# Fitting a helical minibinder to a threonylcarbamoyl-AMP synthase domain

The site posed a mixed chemical problem: alanine, leucine and isoleucine side chains lay close to arginines, tyrosines and exposed backbone. A binder had to cover nonpolar surface without leaving the neighbouring polar groups short of partners. The target was a threonylcarbamoyl-AMP synthase C-terminal domain-containing protein from Paenibacillus, and the binder was a 68-residue miniprotein. All structures and binding effects described here were computed, not measured.

Target sequence: MKYTHYAPQGSLSIVSGTSPQRAADTAAALLLEARGRGEKTGLLLFEEHRVLYSDDAADYIVSLGTLAALEEGARSLYSALRYFDEVSADYIIAEACPDLGLGSAIMNRLRKAAGGSVIRTD

Starting binder sequence: RRSRLGLTPAELRREIRRAERRLRRLQAQAQAARASGGAPVSNAVLQRMMDIFQVLSDLRHELRRLEQ

The predicted pose of the binder on its target:
């Protein structure tokens, strides 16, 4: 049986840039705006960047593990995306990882789930 | 009782084991490539691993639903 790529029902966008702080600030601002519209918000982050966000940056925050060990994120990607459907998140921001090796495989899947929606901060 | 995939819990467990075996074979293939001189794992292998992670996520979700 052929796969169709999983995408959450809510809006998913990827925030990408070379400065983790700038990317996190952009993501936080977008999440705040969505919350101001009454939307349930989700944030999909890598663990090294958790400290860049307030604890309430989104209604639901999920970690894909560390950038140093992408295997955890690869194994958990679809479970994380499914979780956002389970909690009915309306507006989801995902952080990008380096588009190399396993990171490229993750990014290929994440871009498809986002429908190509990438917000660049550079 | 059957999942949205038309499978009983026993059938779901069998499909999960099939997917886990495929994943282990790909992981062993990747380990063998690293041992043979540190060559990077091919993009095709990495893409197939991601597909299996999706299969496992779907099957495990349905199994949990049926067992609640």
């Amino acid at each position: 049986m052929k796969y169709t790529h999983y995408a959450p029902q809510g809006s998913l966008s990827i925030v990408s840039g070379t400065s983790p702080q700038r990317a996190a600030d952009t993501a936080a601002a977008l999440l705040l705006e969505a919350r101001g519209r009454g939307e349930k918000t989700g944030l999909l982050l890598f663990e090294e960047h958790r400290v860049l966000y307030s604890d309430d940056a989104a209604d639901y925050i999920v970690s894909l593990g560390t950038l140093a060990a992408l295997e955890e994120g690869a194994r958990s990607l679809y479970s994380a995306l499914r979780y956002f459907d389970e909690v009915s998140a309306d507006y989801i921001i995902a952080e990008a990882c380096p588009d190399l090796g396993l990171g490229s495989a993750i990014m290929n899947r994440l871009r498809k789930a986002a429908g190509g929606s990438v917000i660049r901060t550079d | 009782r059957r999942s949205r995939l038309g499978l009983t819990p026993a059938e779901l467990r069998r499909e999960i084991r099939r997917a886990e075996r495929r994943l282990r074979r790909l992981q062993a293939q990747a380990q063998a490539a690293r041992a043979s001189g540190g060559a990077p794992v091919s993009n095709a292998v990495l893409q197939r691993m991601m597909d299996i992670f999706q299969v496992l996520s779907d099957l495990r979700h349905e199994l949990r639903r049926l067992e609640q």

Each candidate was made from, and compared with, the best design so far, called the parent sequence.

## The middle of the second helix

The first candidate carried Q54T and gave a large predicted loss. The binder's Gln54, on the second helix, had hydrogen-bonded to the backbone of target Thr4 and rested against Tyr78. Threonine touched target Tyr3 and Tyr78 but lacked that bond, probably because it was too short. Binder Met50 also lost contact with target Leu77 and Ile106, although binder Asp58 gained contacts with Tyr3 and Tyr78.

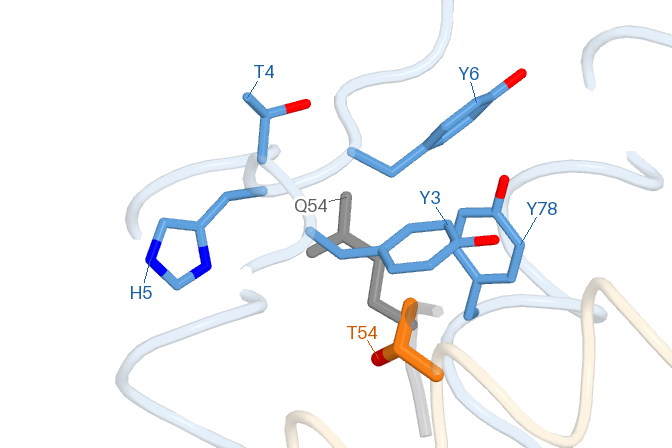
Q54T near target Tyr3, Thr4 and Tyr78, with the old side chain gray, the new one orange and target residues blue. In every panel, a dashed line is a polar contact in that particular model; the text goes by what most predictions agree on, which may be fewer bonds.

With F53M and Q54I together, predicted affinity was far lower. The binder's Phe53 had lain against target Ala74 and Arg75. The pair removed both an aromatic ring and the amide of Gln54, but no reliable bound structure emerged to show which mattered more.

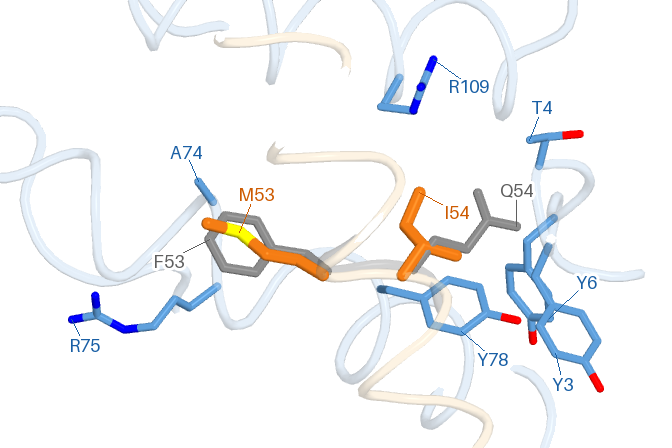
F53M and Q54I with target Thr4, Ala74, Arg75 and Tyr78.

## The patch from target Gly101 to Arg109

L46Y produced a predicted gain and was carried into the parent sequence. Like the leucine before it, the binder's Tyr46 lay against target Gly101 and Leu102. A broad ring may have covered the backbone exposed at glycine more fully, though the contacts alone did not explain the gain. Elsewhere, binder His61 lost its hydrogen bond to target Glu86.

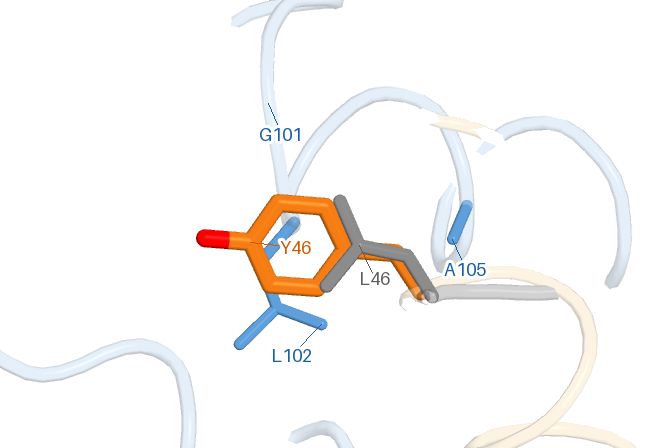
L46Y beside target Gly101, Leu102 and Ala105.

Combining Y46R with M50L led to a large predicted loss. The binder's Met50 had nestled among target Ala74, Leu77, Ala105, Ile106 and Arg109. The candidate could not be placed with confidence. Branched leucine may have fitted less well than flexible methionine, or arginine may have been unwelcome near target Arg109.

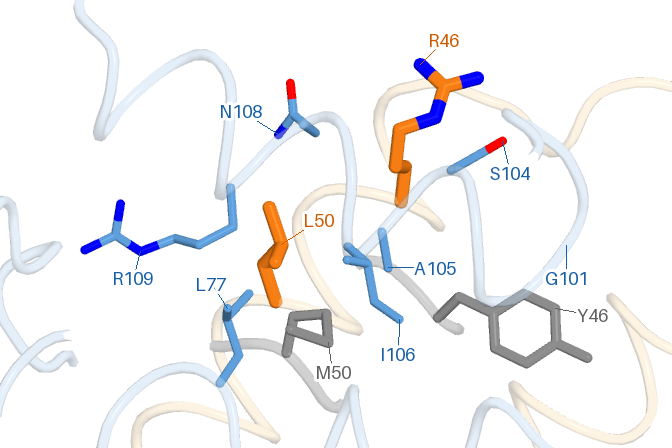
Y46R and M50L with target Leu77, Gly101, Ala105, Ile106 and Arg109.

For D51S with L59Q, predicted affinity fell sharply. The binder's Asp51 had formed a salt bridge with target Arg109, whereas Leu59 had no lasting contact with the target. Losing the charge pair was the likelier cause, although the new binding geometry was uncertain.

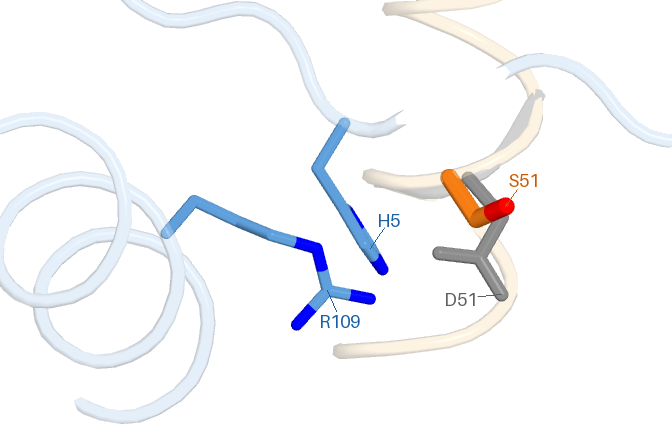
D51S laid onto the parent's pose, near target His5 and Arg109.

## Between the target's N-terminal loop and Tyr78

Q54L left predicted affinity about the same, and the parent sequence stayed. In this parent, binder Gln54 touched target His5 and Tyr78 and hydrogen-bonded to the latter. Leucine made contact with Thr4, His5 and Tyr78, so nonpolar packing may have compensated for the missing bond. Unlike threonine and isoleucine, leucine does not branch next to the backbone, which generally suits a helix better.

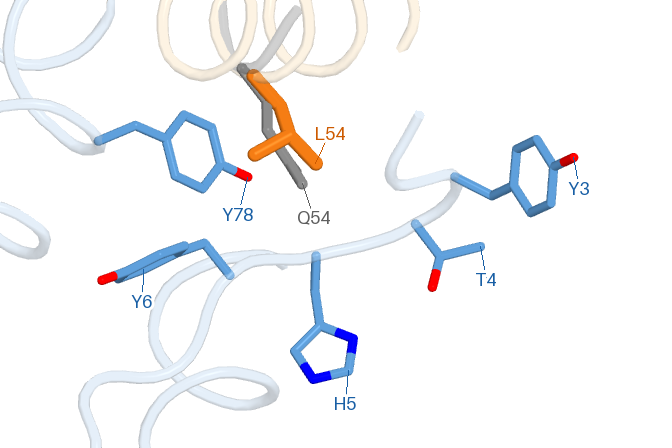
Q54L among target Thr4, His5 and Tyr78.

The candidate bearing Q54R and L59I showed a large predicted loss. Its contacts could not be modelled reliably. Since only Gln54 of the two binder residues had steadily engaged the target, a long, charged arginine plausibly fitted badly beside target His5 and Tyr78.

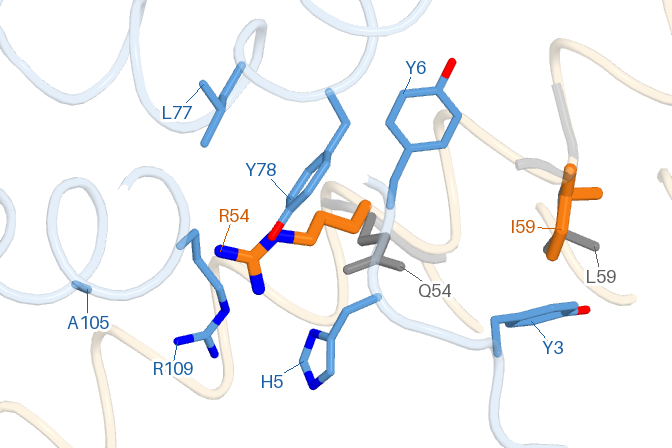
Q54R and L59I laid onto the parent's pose, with target His5, Tyr78 and Arg109.

## The edges of the interface

Y46Q together with H61Y lowered predicted affinity. Binder Gln46 still met target Gly101 and Leu102 and added a hydrogen bond to the Leu102 backbone, while Tyr61 leaned on target Arg82 as histidine had. Binder Ser57 gained a hydrogen bond to target Ser79, and binder Gln54 parted from target His5. Extra hydrogen bonds thus did not guarantee a gain, perhaps because the ring at position 46 was worth more.

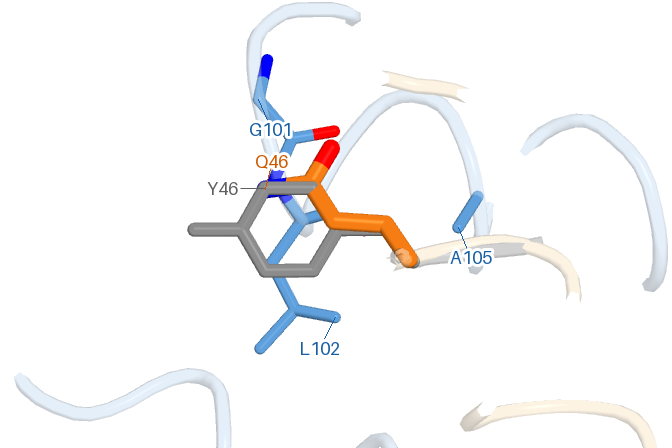
Y46Q beside target Gly101, Leu102 and Ala105.

D58E made no appreciable difference to predicted affinity and was not kept. Both acids formed a salt bridge with target Arg82, suggesting that these flexible side chains could absorb an extra methylene group.

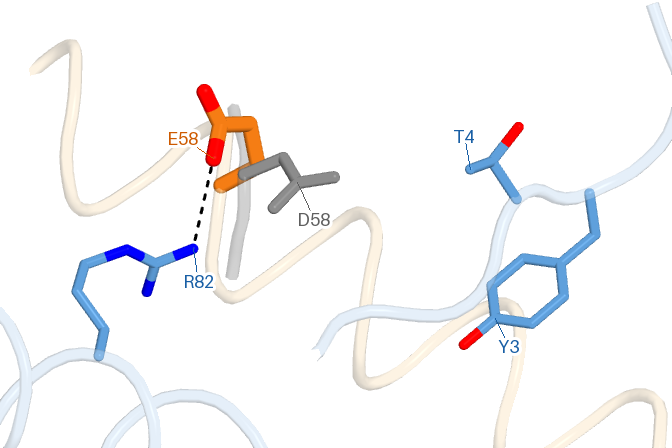
D58E with target Tyr3, Thr4 and Arg82.

After L59K, predicted affinity was essentially unchanged, and the parent sequence was retained. Neither side chain held a steady target contact, and new hydrogen bonds from binder Ser57 to target Ser79 brought no evident benefit. This tolerance suggested that the earlier losses involving position 59 came mainly from the accompanying substitutions.

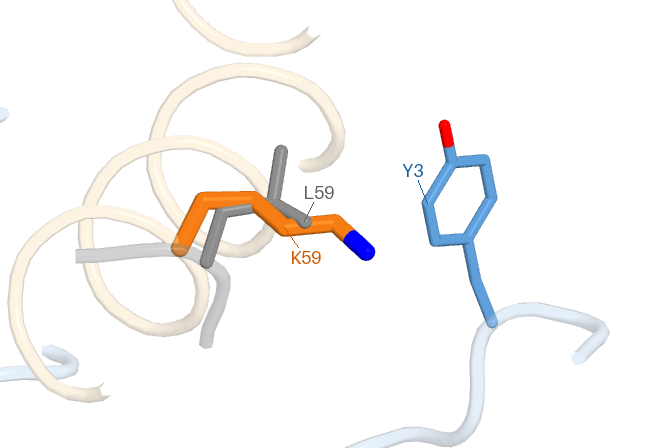
L59K shown with target Tyr3.

Pairing Q27K with D51S brought a large predicted loss. Gln27, on the binder's first helix, had hydrogen-bonded to target Glu71, and Asp51 had paired with target Arg109. No trustworthy complex was obtained. Both candidates containing D51S had now fared poorly, which implicated that salt bridge without isolating it.

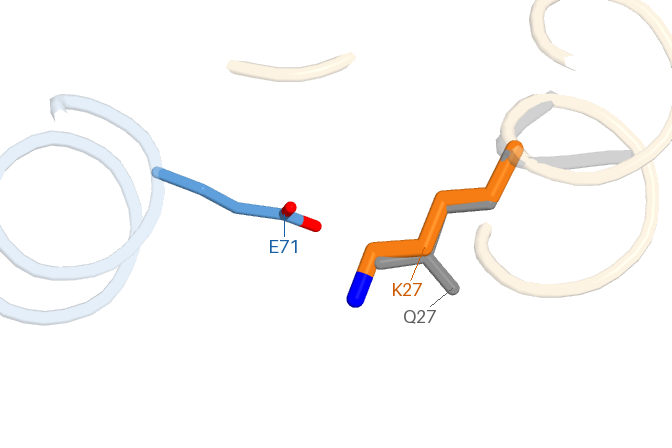
Q27K laid onto the parent's pose, near target Glu71.

## The nonpolar face around target Ala74

With Y46F and F53M, predicted affinity was much lower. Binder Phe46 still covered target Gly101 and Leu102, and Met53 still met target Ala74 and Arg75. Binder Gln54 lost touch with target His5, but that had also happened with the neutral D58E and L59K. The contacts therefore left the loss unexplained; the tyrosine hydroxyl, the ring at position 53 or both may have mattered.

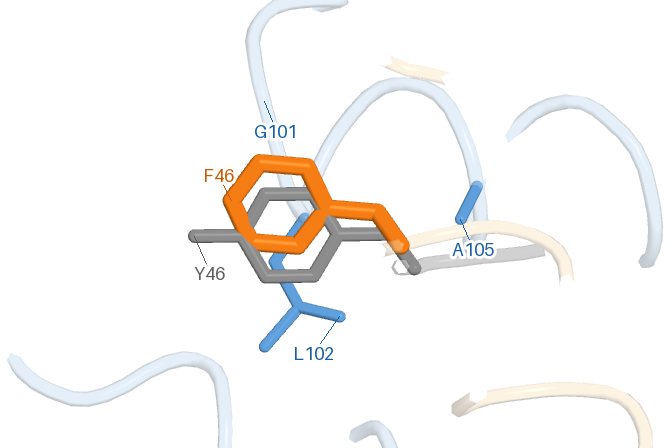
Y46F beside target Gly101, Leu102 and Ala105.

M50Y plus S57T gave a large predicted loss. Binder Met50 had occupied the hollow around target Leu77 and Ile106, while Ser57 had only grazed target Tyr78, Ser79 and Arg82. The new arrangement was uncertain, but a rigid, polar-tipped ring may have crowded that hollow.

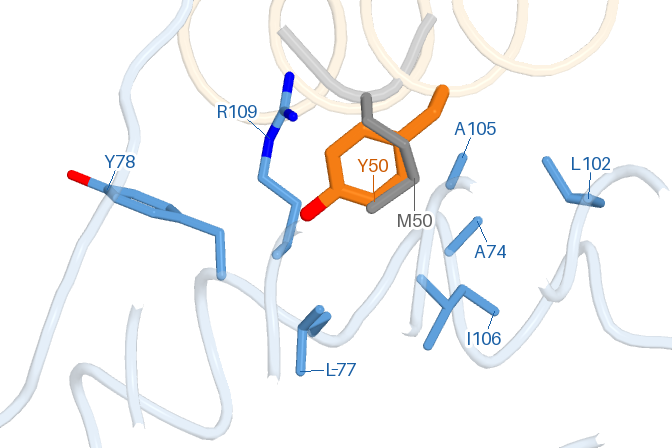
M50Y among target Ala74, Leu77, Ala105, Ile106 and Arg109.

When M50W accompanied F53L, predicted affinity dropped steeply. Both original binder residues had pressed against target Ala74, and no dependable placement was found for their replacements. Tryptophan may have been too bulky, or leucine a poor stand-in for a flat ring.

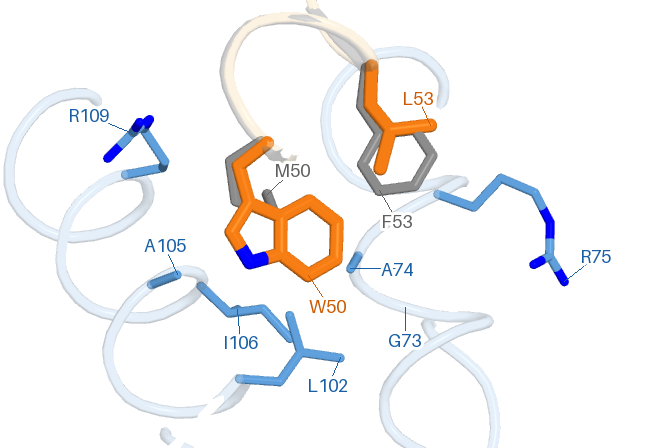
M50W and F53L laid onto the parent's pose, with target Ala74, Arg75, Ile106 and Arg109.

## Around target Ser79 and Arg82

S57D with D58Q yielded a predicted gain, and both entered the parent sequence. Where serine had made only glancing contact, binder Asp57 rested on target Tyr78, hydrogen-bonded to the Ser79 backbone and formed a salt bridge with Arg82. Binder position 58 gave up its own bridge to Arg82, and its glutamine merely brushed the target. Moving the carboxylate along by one position apparently let it serve several partners, though neither substitution was tested alone.

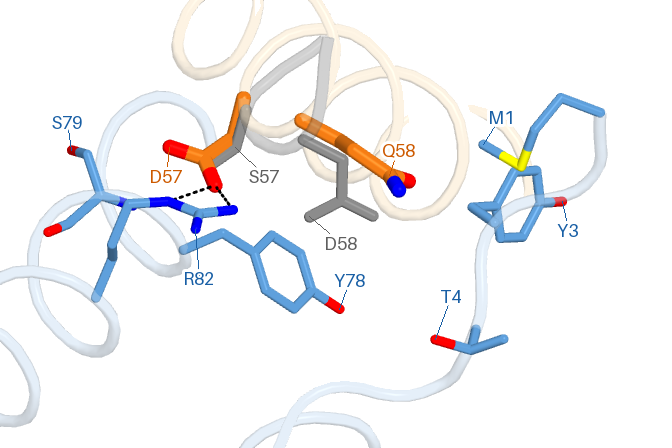
S57D and D58Q with target Tyr3, Tyr78, Ser79 and Arg82.

H61Y alone left predicted affinity about level and was not adopted. Either ring lay against target Arg82. Although the parent differed, this pointed to Y46Q as the likelier cause of the earlier loss when the two were combined.

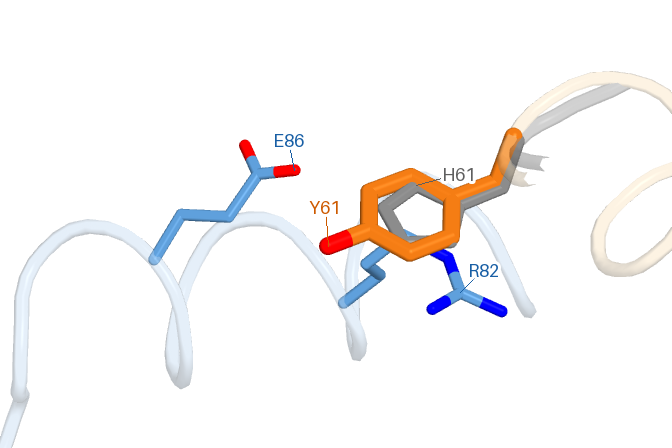
H61Y near target Arg82 and Glu86.

## The whole interface

The best design carried L46Y, S57D and D58Q. Its predicted affinity was far higher than that of the starting binder, and its interface was modelled with confidence.

Final binder sequence: RRSRLGLTPAELRREIRRAERRLRRLQAQAQAARASGGAPVSNAVYQRMMDIFQVLDQLRHELRRLEQ

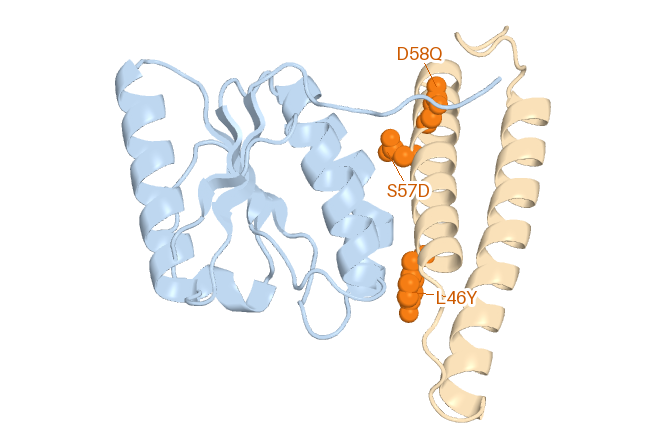
The final complex, with the target pale blue, the binder pale orange and the side chains changed from the start as orange spheres.

The predictions favored a binder helix presenting tyrosine at position 46 to target Gly101 and Leu102, flexible methionine at 50 to the hollow around Leu77 and Ile106, and phenylalanine at 53 to Ala74 and Arg75. At binder position 54, glutamine or leucine suited the space beside target Tyr78. Around these, the predictions favored aspartates at binder positions 51 and 57, facing target Arg109 and Arg82 respectively. Binder Gln47 and Val55 also made contact but were never varied, while positions 58, 59 and 61 tolerated some change.

The predictions argued against threonine at binder position 54. With less certainty, because the substitutions came in pairs, they also disfavored isoleucine or arginine there, branched or aromatic residues at 50, and giving up Tyr46, the negative charge at 51 or the ring at 53.